Scientist: The target is a bacterial DUF2190 family protein.

Target sequence: MADLVIVDTDVERAGNTGTYRAVQFGEAIAAGQAVYQSSVDQKFYLTDSNDSAKPSNTGQAAIAVSTGGVDQQGVVARGNAVIDLGPSVMTAGEIYVLSSANVGGIAPSGDLGAGAELTIVGYAQSDALLNLTLNATGITKA

Starting minibinder: ENYPLTLRLDPGISEKAVREDIKIILKDPRIASYIKKNGKIVGMVVVAFLAKDKKRYVTIAAIFLSNGRFVMVTAFIDENGDKYISSINFNN

All structures and effects on binding here are computed, not measured.

What does V47→T/F70→L/F76→Y do to the binder?

Colleague: It gives a poorer predicted binder. On binder strand 2, V47 rests against target I95, which the more polar threonine only grazes. On strand 4, L70 keeps target Y123 but loses N131, while Y76 meets target I139 as F76 does. Thinner cover over I95 may matter, but the mutations' effects can't be separated.

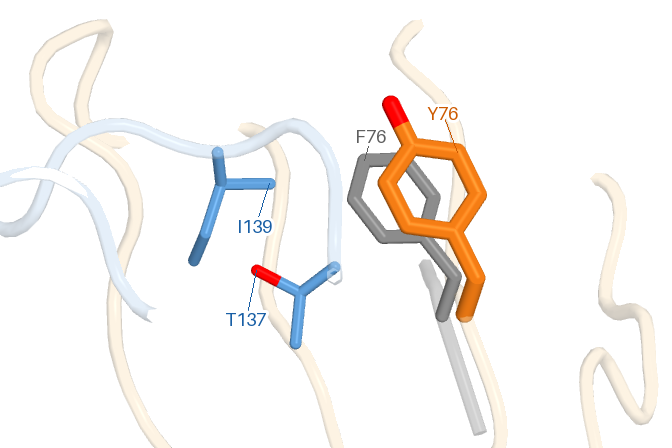
Binder F76→Y near target T137 and I139, with the old side chain gray, the new one orange and target residues blue. The close-ups each come from a single predicted structure, whose polar contacts are dashed; only those that persist from model to model count as bonds in the text.

Scientist: How about V47→P/F70→S?

Colleague: This is a better predicted binder and becomes the parent sequence. P47 keeps target I95 and adds S109. S70 gives up target N131 but hydrogen-bonds to Y123. Binder A62, F64 and M72 also gain contact with target Y123, G93 and I120, respectively, so these compact replacements may let the sheet settle closer.

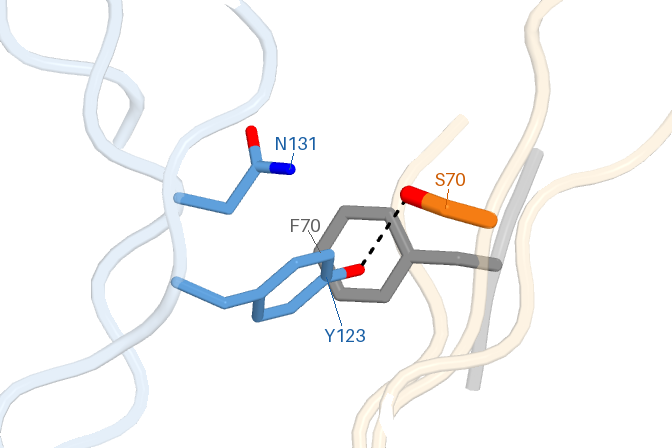
Binder F70→S beside target Y123 and N131.

Scientist: From that parent sequence, what happens with P47→M/A51→G?

Colleague: The result is a far poorer predicted binder. M47 still meets target I95 and S109, while loop residue 51, stripped of its methyl group, only skims target I139. Methionine's bulk or glycine's flexibility could be responsible.

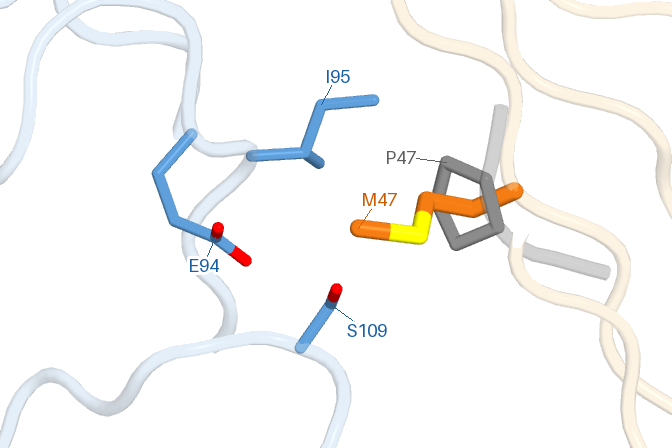
Binder P47→M with target E94, I95 and S109.

Scientist: And F64→M/N91→A?

Colleague: That also makes a far poorer predicted binder. F64, on binder strand 3, lies against target G93 and Y123, whereas methionine finds no lasting contact. On strand 5, alanine cannot make N91's hydrogen bond to target N131. Both losses fall around target Y123 and plausibly loosen that patch.

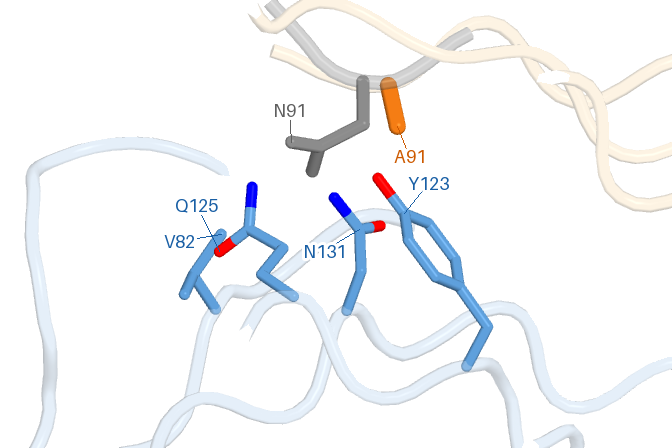
Binder N91→A near target V82, Y123, Q125 and N131.

Scientist: What comes of R8→K/F64→R?

Colleague: A poorer predicted binder. On strand 1, lysine preserves R8's salt bridge with target E94. R64, however, loses target G93 and Y123, suggesting that a flexible, charged chain substitutes badly for a flat ring there.

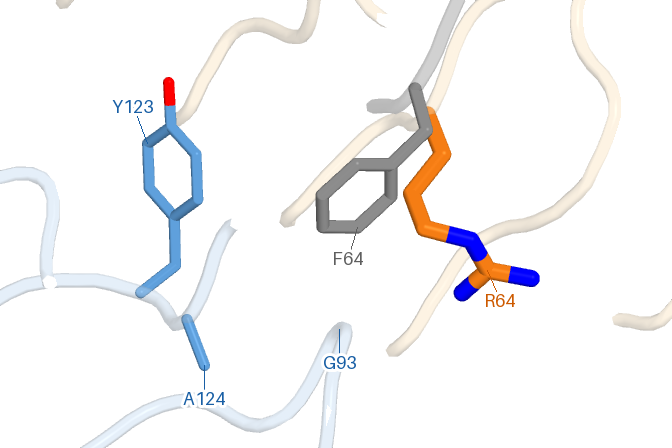
Binder F64→R beside target G93, Y123 and A124.

Scientist: How does R8→A/P47→S/A51→M fare?

Colleague: It is a far poorer predicted binder, with no reliable placement on the target, so its contacts can't be read. Alanine cannot keep the salt bridge to target E94, and the other mutations alter residues facing target I95 and I139, but which matters most is unknown.

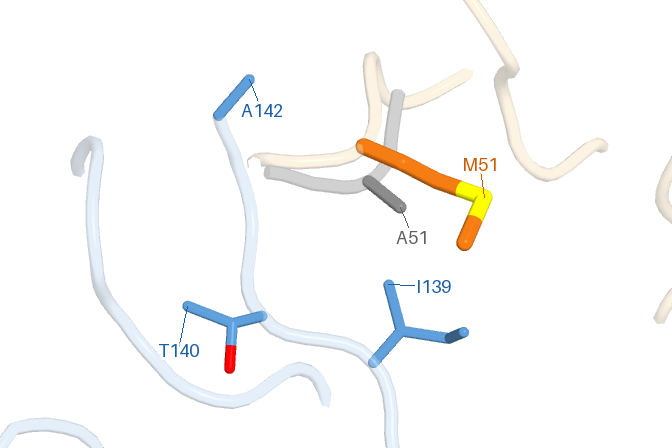
Binder A51→M with target I139, T140 and A142.

Scientist: What about V45→Y/F64→E?

Colleague: This round yields a far poorer predicted binder. On strand 2, Y45 reaches further than valine, hydrogen-bonding to target E94 and touching I95. But E64 loses target G93 and hardly reaches Y123, and binder N89 loses its hydrogen bond to target N135. Those losses may outweigh the tyrosine's new contacts.

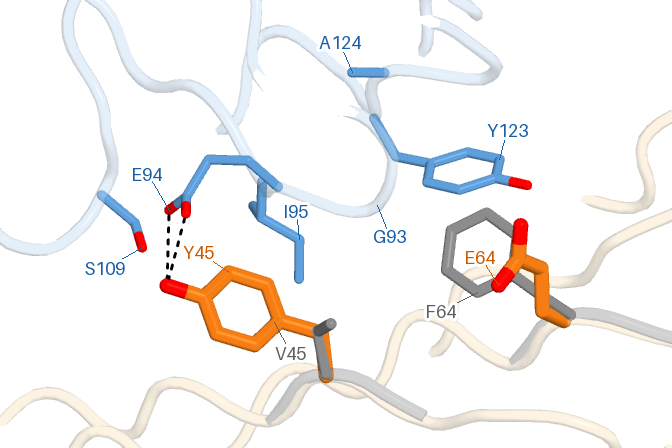
Binder V45→Y/F64→E among target G93, E94, I95 and Y123.

Scientist: What is the effect of L50→I/N89→Q?

Colleague: Conservative as they look, they make a far poorer predicted binder. I50, on strand 2, retains the backbone hydrogen bond to target A142. On strand 5, the longer Q89 trades N89's hydrogen bond with target N135 for one to the L132 backbone, and binder M72 loses target I120 and T133. Side-chain length at 89 may therefore matter.

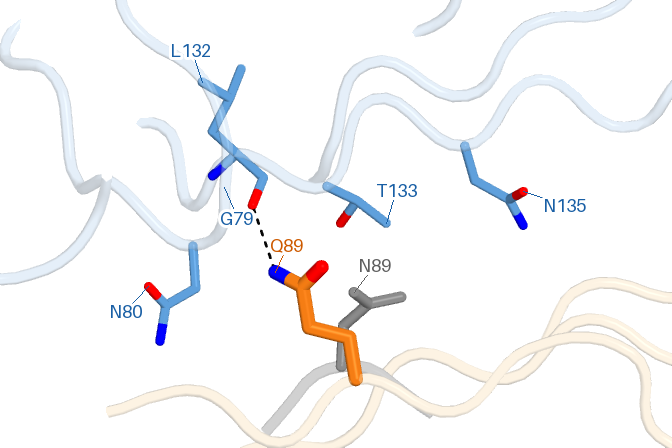
Binder N89→Q near target N80, L132, T133 and N135.

Scientist: And L50→Q/A62→S/F64→S?

Colleague: That variant is a poorer predicted binder. Q50 still holds target A142. On strand 3, S62 keeps target I95 and hydrogen-bonds to the G93 backbone, but neither serine retains the contact with target Y123. One new polar bond seems not to repay the lost nonpolar surface.

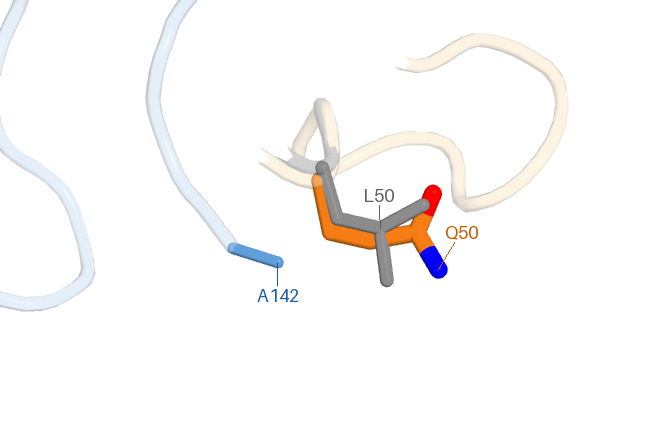
Binder L50→Q beside target A142.

Scientist: Where does L50→F/N91→G leave things?

Colleague: It is about as good a predicted binder as the parent sequence, which stays. F50 keeps the backbone bond to target A142, an interaction that needs no particular side chain. G91 loses target N131, but its backbone hydrogen-bonds to Y123. Binder K54 and N92 also pick up target A142 and T17, respectively, perhaps compensating.

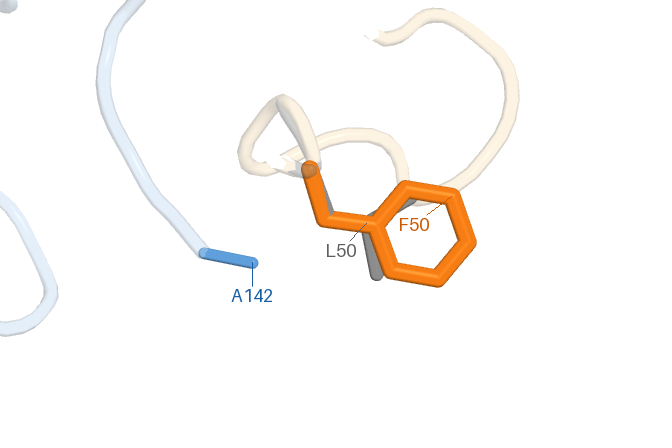
Binder L50→F next to target A142.

Scientist: What does T74→G/F76→Q do?

Colleague: The design is neither a better nor a poorer predicted binder, and the pair isn't kept. Both sit on strand 4. T74 only brushes target N135, so glycine has little to lose. Q76 replaces the ring's contact with target T137 by a hydrogen bond to its backbone, possibly offsetting the lost bond between binder S87 and target N135.

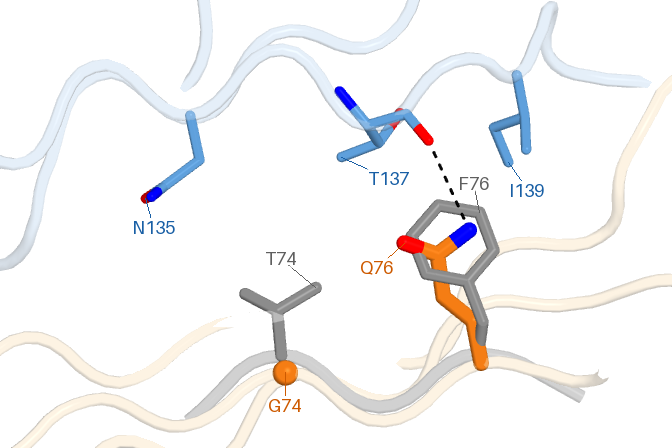
Binder T74→G/F76→Q with target N135, T137 and I139.

Scientist: How about P47→D/A51→L/N89→R?

Colleague: It comes out a far poorer predicted binder, and the modelled complex is too uncertain to assign contacts. Possible causes include a charge beside nonpolar target I95, crowding at target I139, and disruption of N89's hydrogen bond to target N135.

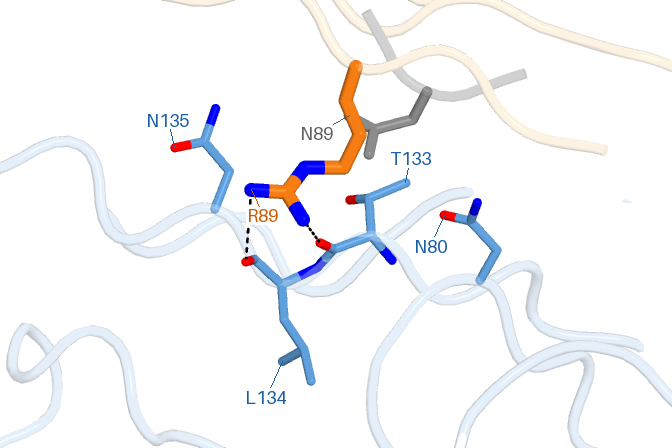
Binder N89→R near target N80, T133, L134 and N135.

Scientist: And with P47→Q/L50→D?

Colleague: We get a poorer predicted binder. Q47 hydrogen-bonds to target S109 but gives up proline's contact with I95, while D50 preserves the contacts with target A142. A polar side chain at 47 probably suits the neighboring isoleucine less well, though the new charge at 50 could contribute.

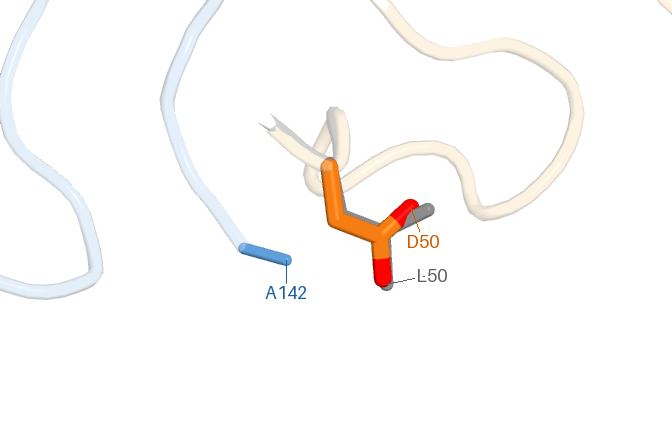
Binder L50→D beside target A142.

Scientist: What follows from P47→Y/K52→L?

Colleague: A far poorer predicted binder. Y47 keeps target I95 and S109 and adds a hydrogen bond to E94. In the loop, L52 keeps the backbone bond to target T140 and adds contact with K141 and A142. These gains don't explain the drop; tyrosine may simply be too large for a close fit.

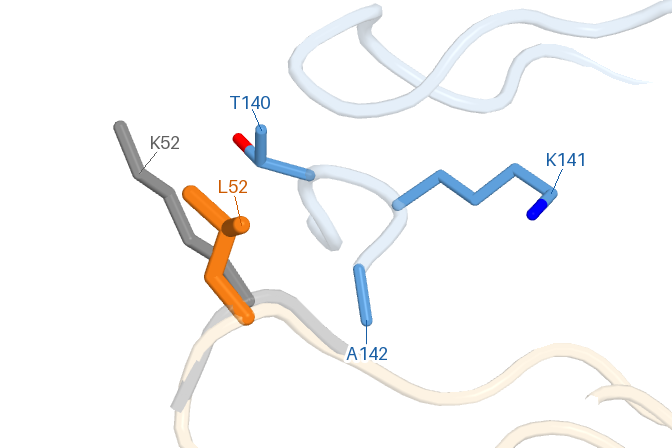
Binder K52→L with target T140, K141 and A142.

Scientist: How does A62→G/F76→N/N89→Y turn out?

Colleague: It too is a far poorer predicted binder. G62 loses target Y123 and most of its contact with I95, and N76 scarcely reaches target T137. Y89 hydrogen-bonds to the backbone of target T133 instead of to N135. Lost packing and a redirected bond could both contribute.

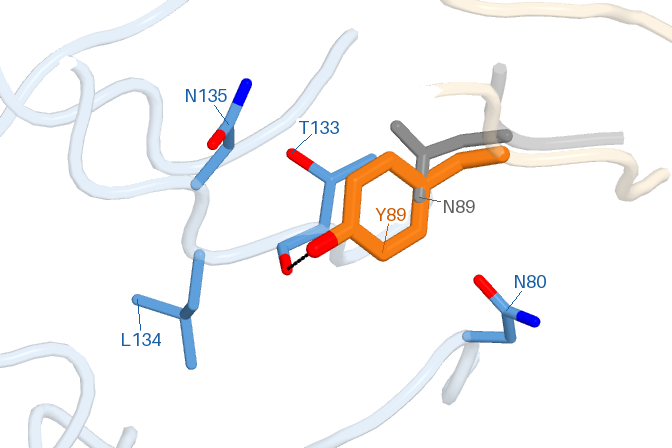
Binder N89→Y among target N80, T133, L134 and N135.

Scientist: What about F49→V/F76→H/N91→F?

Colleague: These give a better predicted binder and are carried forward. Where N91 engages only target N131, F91 spreads across N80, V82, Y123, N131, L132 and T133. On strand 2, V49 gives up target S109 and L112, keeps L118 and K141, and adds I139. H76 stays against target T137, and binder N89 gains a hydrogen bond to target N80. Burying the F91 ring is a plausible source of the gain, but no variant isolates it.

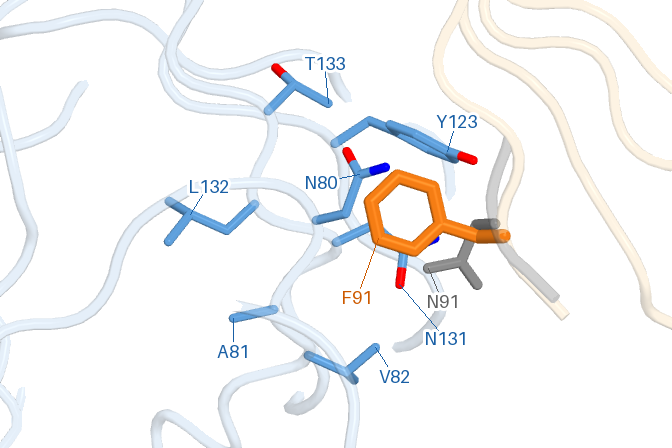
Binder N91→F with target N80, V82, Y123, N131, L132 and T133.

Scientist: Which design is best overall?

Colleague: That one, carrying V47→P/F49→V/F70→S/F76→H/N91→F. It is a far better predicted binder than the start, with a confidently modelled interface.

Final sequence: ENYPLTLRLDPGISEKAVREDIKIILKDPRIASYIKKNGKIVGMVVPAVLAKDKKRYVTIAAIFLSNGRSVMVTAHIDENGDKYISSINFFN

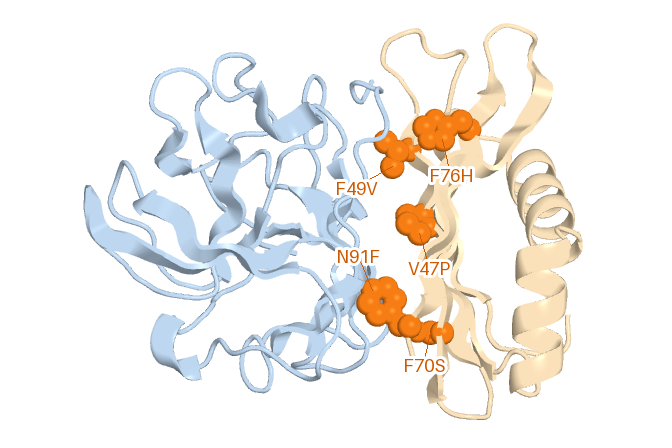
The final complex, with the target pale blue, the binder pale orange and side chains that differ from the start as orange spheres.

Scientist: So what does this target want from a binder?

Colleague: The mutations come in groups, so preferences at single positions are inferences. The predictions favor a sheet that lays compact nonpolar side chains over the target's hydrophobic residues: binder P47, I60 and A62 on target I95, and binder V49 and V58 on target L118 and I139, with A51 alongside. Around target Y123 they favor the binder's aromatic F64 and F91, together with M72 and a small hydrogen-bonding S70.

Polar contacts complete the modelled interface. Binder R8 and D10 pair with target E94 and K141, and binder S87 and N89 hydrogen-bond to target N135. The backbone at binder 50 and 52 holds target A142 and T140 through every substitution tried there.

The predictions argue against bulky or polar residues at binder 47, removing the ring at 64, replacing alanine at 51 or 62, and lengthening residue 89. They favor preserving the close nonpolar fit over adding hydrogen bonds at its expense.